# Minibinder mutations against a T9SS type A sorting domain-containing protein

The target was a T9SS type A sorting domain-containing protein from a Chitinophagaceae bacterium.

Target sequence: MKKLYFILIFSVGITFTNFAQTKSPATAGDPIVKPVKFYPNPATTVINFDLQQVLNKSYVFQVYNFIGNKVFELKSPSSKFSINLQDFFRGVYIYQIRDITNGKIIVSGKFQVVK

Starting minibinder: DIEYLEKQFKEAEKLFKEFMKEVEKRGGKDGDESDERELRYLKETIKKLRERLEMIKSADEEEKQMLMIKFLSMVVELIDLIREAIEELEEKDD

Modelled complex:
């Protein structure tokens, strides 16, 4: 029982780590130490972001649609902010926080818009 | 199959035209800016996908297969999203 239980835990952990779409793309010197909170998900008319930390002024928040087209941008976001989704089409979106001085993606995630 | 991809993409374009007609029928009298932004979003999305389809046609055979699979996935999702949007407009009339 214990050996089988350990195998299942390791398999699940390895699977999440091996996805290229994990939330840990950074290599060395990653400045992000807390997970980004966002709600509701799915969202209808508004989605709230709580970055749980103050970000560098050189950071930009960007949202991309399912084909990779940028649909929203907020430069130097505060630690908490909201996005009006009334003009967003339904579907899955990817957010990214990026350092504009070097183009590095600091963190990313997905949220869904439903109508 | 490039022909299959083109067929599916033409279906997405057809559905977009249906959605546009439904929006014009229902929203044009009240001046709905949200509907206009959705139409602009879909038109731009379709334009971007059309450009990608042309690039796939000229891609190396080794890369072409993966690009075709990704493209088909995007077109199928677009079709489904537009169909849902049309259905929601029809439900609002009830």
């Amino acid at each position: 029982m214990k050996k089988l239980y350990f195998i299942l835990i390791f398999s699940v952990g390895i699977t999440f780590t091996n996805f290229a779409q994990t939330k840990s793309p950074a290599t060395a010197g990653d400045p992000i130490v807390k997970p980004v909170k966002f709600y509701p998900n799915p969202a209808t008319t508004v989605i709230n972001f709580d970055l749980q930390q103050v970000l560098n002024k050189s950071y930009v928040f960007q949202v991309y649609n399912f084909i990779g087209n940028k649909v929203f941008e907020l430069k130097s976001p505060s630690s908490k902010f909201s996005i009006n989704l009334q003009d967003f089409f339904r579907g899955v979106y990817i957010y990214q926080i990026r350092d504009i001085t070097n183009g590095k993606i600091i963190v990313s995630g997905k949220f869904q818009v439903v109508k | 199959d490039i022909e299959y991809l083109e067929k599916q993409f033409k279906e997405a374009e057809k559905l977009f035209k249906e959605f546009m007609k439904e929006v014009e029928k229902r929203g044009g009298k009240d001046g709905d800016e949200s509907d206009e932004r959705e139409l602009r979003y879909l038109k731009e999305t379709i334009k971007k996908l059309r450009e990608r389809l042309e690039m796939i046609k000229s891609a190396d055979e080794e890369e072409k297969q993966m690009l075709m699979i990704k493209f088909l996935s995007m077109v199928v999702e677009l079709i489904d999203l537009i169909r849902e949007a049309i259905e929601e407009l029809e439900e609002k009339d009830d």

All structures and binding changes here were computed, not measured.

## 1. L49→D/L78→Y

Between the L49→D/L78→Y design and the reference, initially the starting minibinder, the reference was the better predicted binder. L49 in helix 2 had rested against target I67, and L78 in helix 3 against target F66. The variant could not be placed reliably, perhaps because a charge and a larger, polar ring suited these hydrophobic partners poorly.

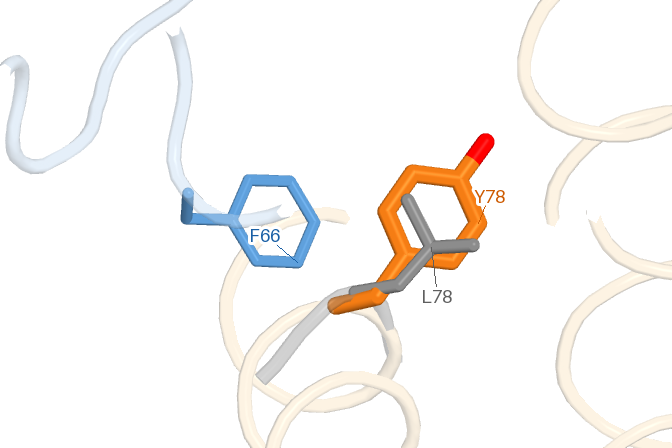
L78→Y on the reference pose near target F66, with the old side chain gray, the new one orange and target residues blue. In every panel, a dashed line is a polar contact in that particular model; a bond that most other predictions lack is treated as absent in the text.

## 2. Y41→F/R52→A

Y41→F/R52→A was expected to bind more weakly than the reference. In helix 2, Y41 had hydrogen-bonded to target N65 and R52 to the backbone of target I67. Neither new side chain could make such a bond, which may explain why no dependable pose emerged.

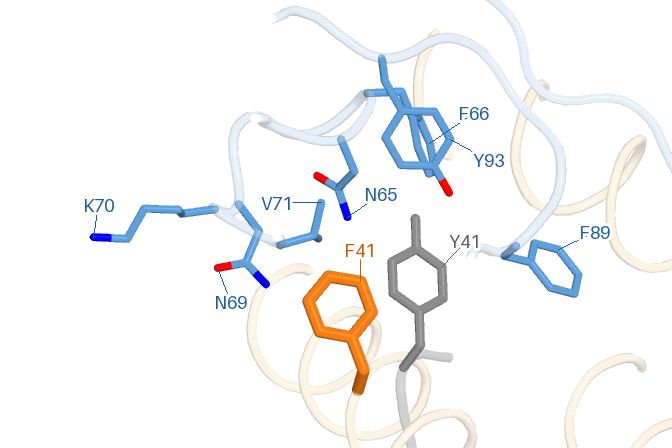
Y41→F on the reference pose near target N65, V71 and F89.

## 3. K48→Y/I82→W

K48→Y/I82→W lost to the reference on predicted affinity. K48 had only grazed target I67 and N69, and I82 target F89. Large rings might have crowded these margins, but the variant's placement was too uncertain to tell.

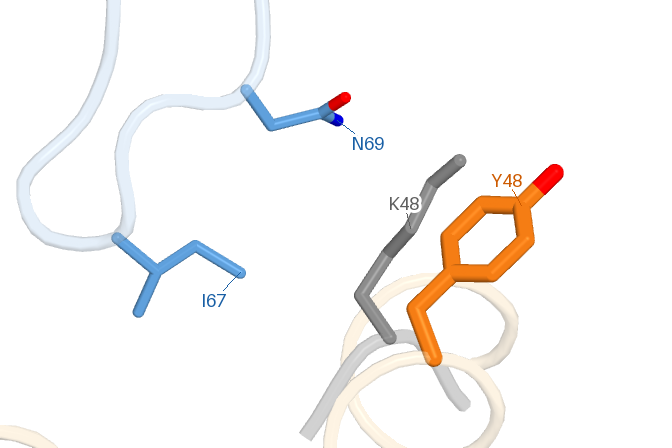
K48→Y on the reference pose beside target I67 and N69.

## 4. R37→K/L81→K

Carrying R37→K/L81→K, the binder was predicted to bind worse than the reference. R37 had formed a salt bridge with target D87, while L81 lay against target F89, R90 and G91. No reliable pose was found. Lysine preserved the charge at 37, but at 81 it put a possibly unwelcome positive charge near target R90.

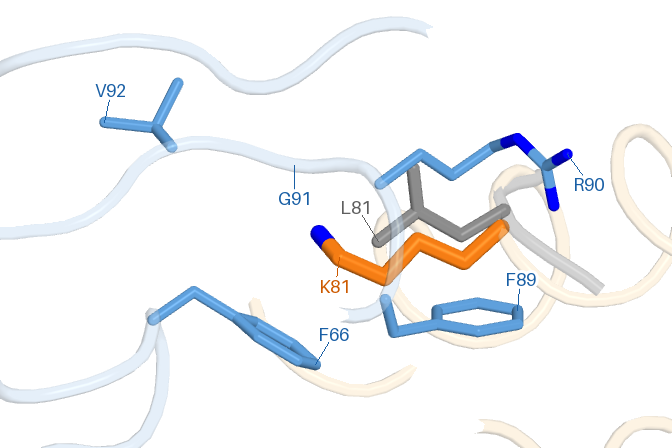
L81→K on the reference pose near target F89, R90 and G91.

## 5. E77→W/A85→F

Compared with E77→W/A85→F, the reference was the stronger modelled binder. In helix 3, E77 had leaned on target F66 and A85 on target F89. Aromatic partners did not guarantee room for more rings, and added bulk may have left this design without a well-defined pose.

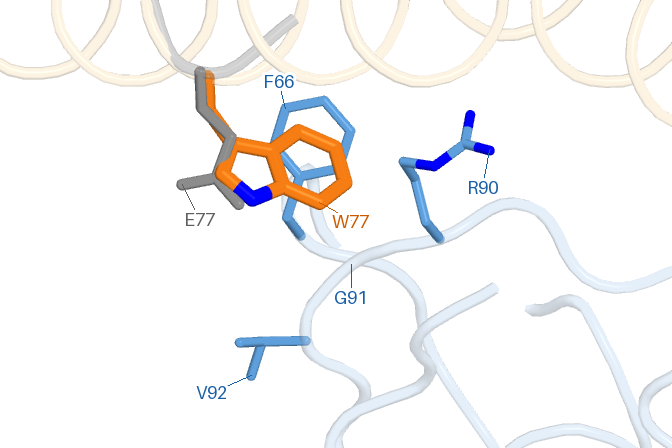
E77→W on the reference pose near target F66 and V92.

## 6. L49→M/E77→K

One would have expected L49→M/E77→K to bind less tightly than the reference. Methionine kept position 49, formerly against target I67, hydrophobic, while lysine reversed the charge that had lain beside target F66. With the pose unresolved, neither mutation could be singled out.

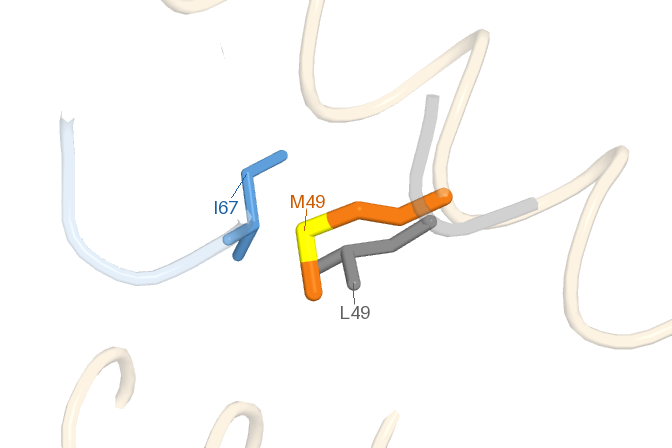
L49→M on the reference pose beside target I67.

## 7. K70→E/E88→D

K70→E/E88→D won on predicted affinity by a wide margin and became the reference. Binder position 70 had no consistent contact before or after, and the shorter D88 kept the salt bridge to target R90.

The binder shifted, giving E38 its own salt bridge to target R90. R37 gained a hydrogen bond to the backbone of target D87 and traded packing against that residue for target F89. Y41 lost packing against target N65, and L42 against target F89. Better charge pairing around target R90 plausibly helped, though neither mutation was tested alone.

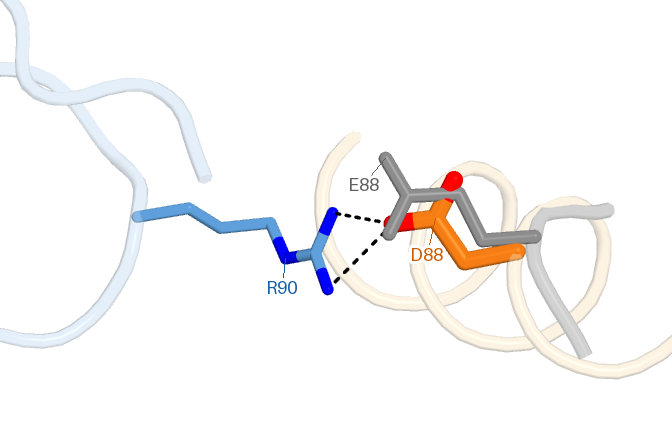
E88→D beside target R90, with the old binder laid onto the new pose.

## 8. E77→D/L78→G

With E77→D/L78→G, predicted binding was far worse than for the reference. Both original residues had contacted target F66, and the variant had no trustworthy pose. Shortening them removed packing surface, and glycine may also have weakened helix 3.

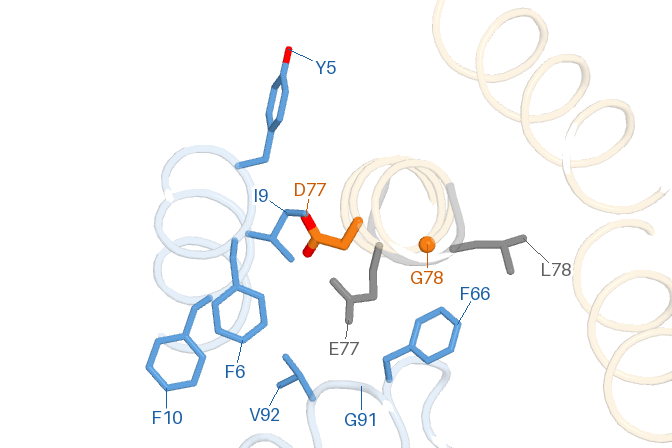
E77→D/L78→G on the reference pose near target F66, G91 and V92.

## 9. E77→D/E84→K

Set beside E77→D/E84→K, the reference was by far the better predicted binder. In a shifted pose, D77 still met target F66, while K84 brushed target R90 as E84 had, but no longer target K2. The contacts explained little, although repulsion between K84 and target R90 was possible.

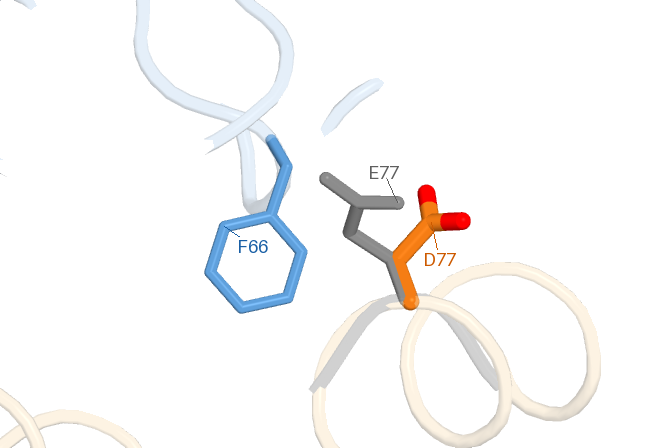
E77→D beside target F66, with the old binder laid onto the new pose.

## 10. E38→K/E77→Y

E38→K/E77→Y was expected to bind much more weakly than the reference. K38 still touched target F89 but lost the salt bridge to target R90. Y77 stayed against target F66 and hydrogen-bonded to the backbone of target R90. As the binder moved, S34 and Y41 gained contacts, but R37 lost its backbone bond to target D87 and L78 left target F66. The losses apparently outweighed the gains.

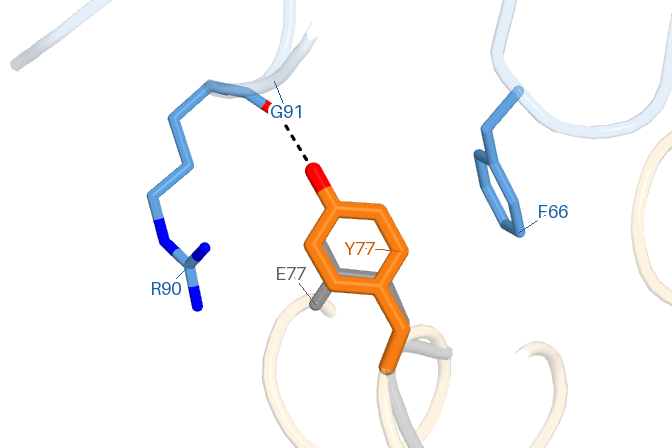
E77→Y near target F66, R90 and G91, with the old binder laid onto the new pose.

## 11. K29→S/A85→S

Against the reference, K29→S/A85→S lost on computed affinity. Loop position 29 had no lasting target contact either way, and S85 skimmed target R90 as alanine had. The shifted pose even added a salt bridge from E84 to target R90, so the contacts did not explain the decline.

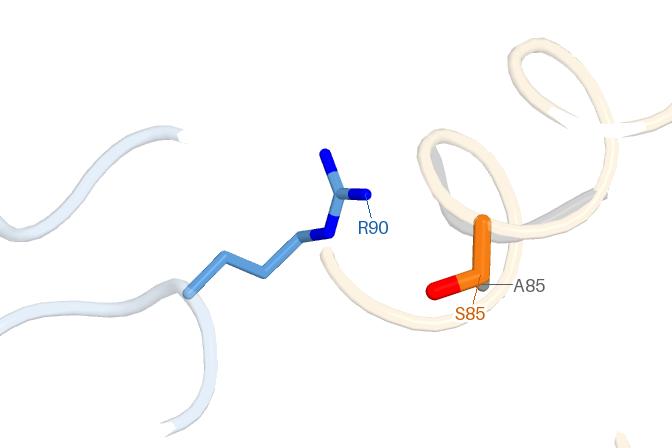
A85→S beside target R90, with the old binder laid onto the new pose.

## 12. K48→L/A85→L

Bearing K48→L/A85→L, the binder was modelled to bind worse than the reference. L48 retained lysine's contact with target I67, and L85 pressed more fully against target R90. R52 reached target F6, but E38 lost its salt bridge and L81 left target F66 and G91. Extra bulk at 85 may have displaced these interactions.

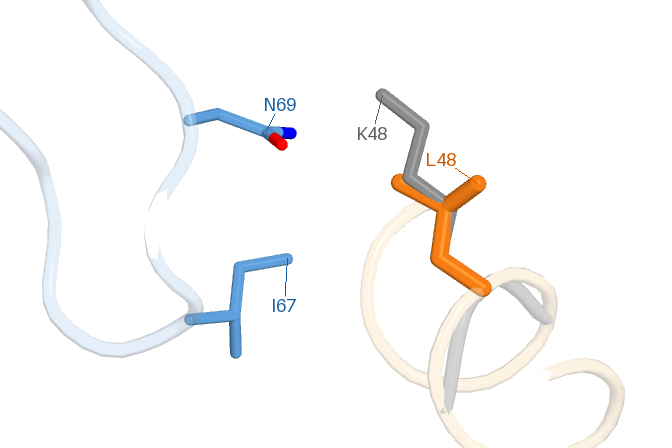
K48→L near target I67 and N69, with the old binder laid onto the new pose.

## 13. T45→V/I46→V

Of the T45→V/I46→V design and the reference, the variant was the better predicted binder, and it became the new reference. V45 sat against target F66 and I67 as threonine had, with a methyl replacing the hydroxyl, which probably suited that hydrophobic pair. Position 46 made no regular target contact, though an indirect effect remained possible. The pose adjusted, bringing M74 against target F66 and E77 against target V92.

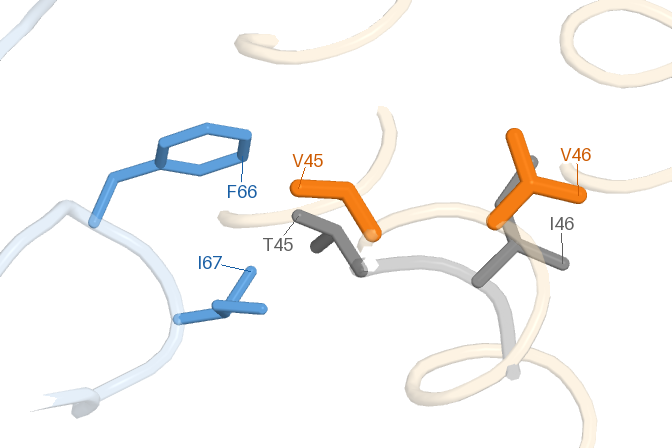
T45→V/I46→V with target F66 and I67.

## 14. R52→S/E84→S

One would have expected R52→S/E84→S to bind far less tightly than the reference. S52 lost arginine's hydrogen bond to the backbone of target I67 and only grazed target F6 and F10, while S84 loosened the contact with target R90. M74 reached target F10, but L49 left target I67. The serines were probably too short to hold these parts of the interface.

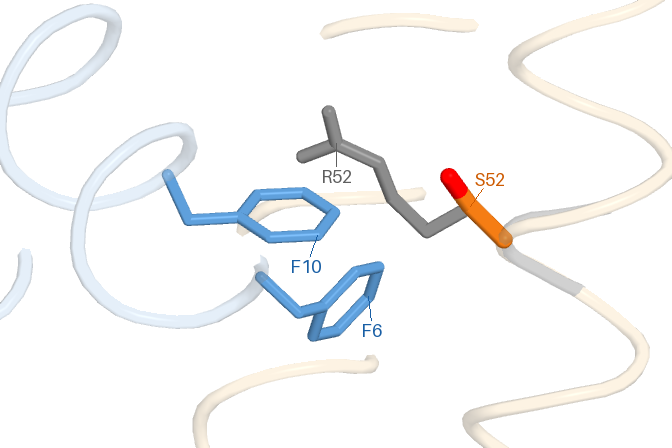
R52→S near target F6 and F10, with the old binder laid onto the new pose.

## 15. Y41→W/L78→V

Y41→W/L78→V lost heavily to the reference on predicted affinity and could not be positioned with confidence. Y41 had bonded to target N65 while lying against target F89, and L78 had met target F66. Tryptophan lacked the hydroxyl and valine was shorter, so either could have spoiled the fit.

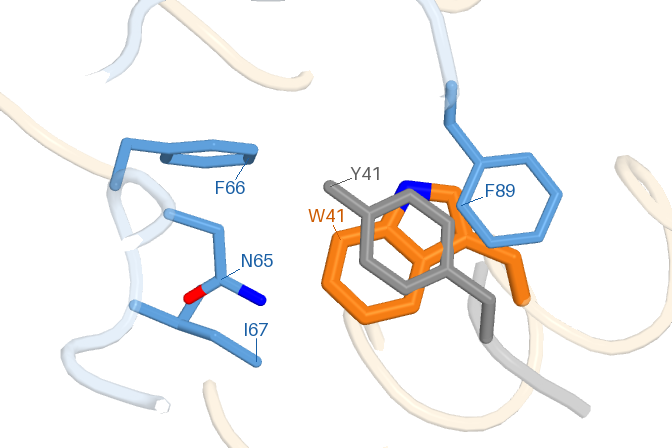
Y41→W near target N65, F66, I67 and F89.

## 16. D32→A/L81→I

Carrying D32→A/L81→I, the binder was predicted to bind better than the reference, and replaced it. I81 kept leucine's contacts with target F66, R90 and G91, and position 32 had no persistent contact. M74 lost target F66 as the pose shifted. The contacts did not explain the gain, which might have come from isoleucine's shape or from alanine stabilizing helix 2.

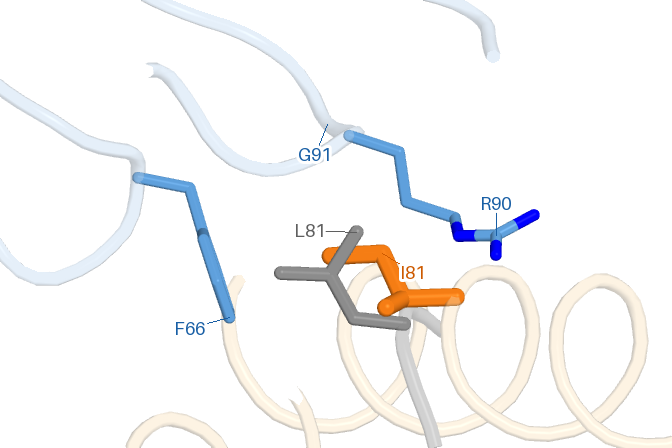
L81→I against target F66, R90 and G91.

## 17. Y41→F/E70→L

Between Y41→F/E70→L and the reference, the predictions favored the reference. F41 touched target F66 and F89 but lost the hydrogen bond to target N65. Binder E70 had by then settled against target L8, whereas L70 met target G13 and F16. K48 and L49 both left target I67, suggesting that the new hydrophobic contacts came at the expense of established ones.

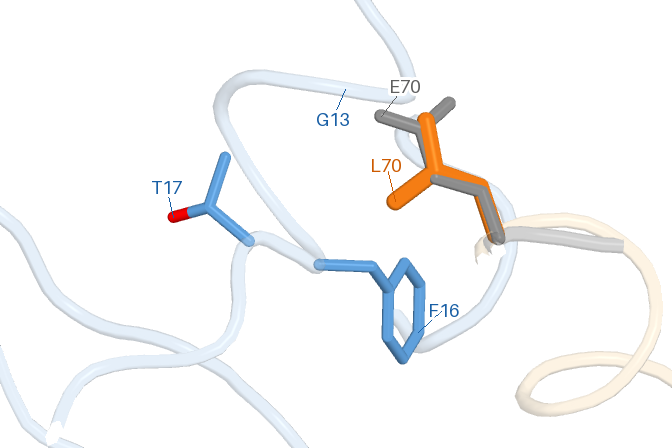
E70→L near target G13, F16 and T17, with the old binder laid onto the new pose.

## 18. E38→W/E84→D

E38→W/E84→D was expected to bind far more weakly than the reference. W38 spread across target D87, F88 and F89 but gave up the salt bridge to target R90, which D84 touched more fully than E84 had. R37 lost its backbone bond to target D87, and I81 left target G91. Added packing apparently could not replace the polar interactions.

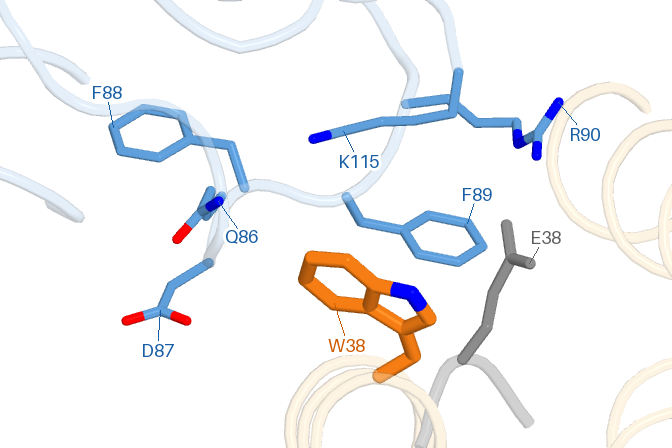
E38→W near target D87, F88, F89 and R90.

## What the predictions favored

Design 16 was the best overall, with a confidently modelled interface and far better predicted binding than the start. It carried D32→A/T45→V/I46→V/K70→E/L81→I/E88→D.

Final sequence: DIEYLEKQFKEAEKLFKEFMKEVEKRGGKDGAESDERELRYLKEVVKKLRERLEMIKSADEEEKQMLMIEFLSMVVELIDIIREAIEDLEEKDD

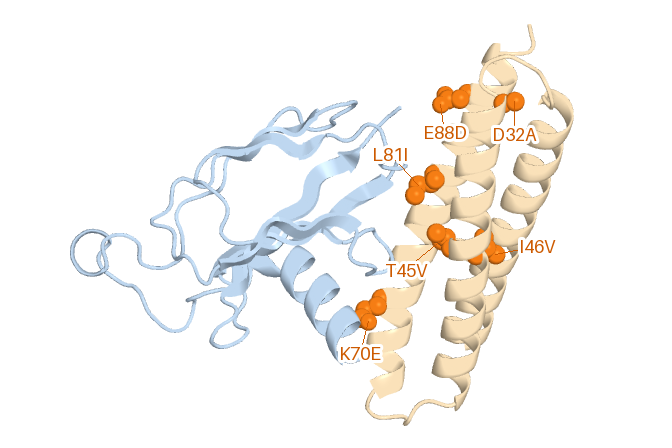
The final complex, with the target pale blue, the binder pale orange and side chains differing from the start as orange spheres.

The predictions favored medium-sized hydrophobic side chains against target F66 and I67, supplied by binder V45, L49, M74, L78 and I81. Around these, they favored acids at 38 and 88 to pair with target R90, tyrosine at 41 to bond with target N65 and cover F89, and arginines at 37 and 52 to reach the backbones of target D87 and I67. Glutamate at 77 met target F66 and V92 and bonded to the latter's backbone.

Mutations always came in pairs, so individual preferences remained inferences. Still, the predictions argued against charges at binder positions 49 and 81, added bulk at 85, and replacing E38, Y41, R52, E77 or L78. Every design that introduced an aromatic residue fared worse, whereas the gains came from pairs that added no bulk and preserved the salt bridges and hydrogen bonds.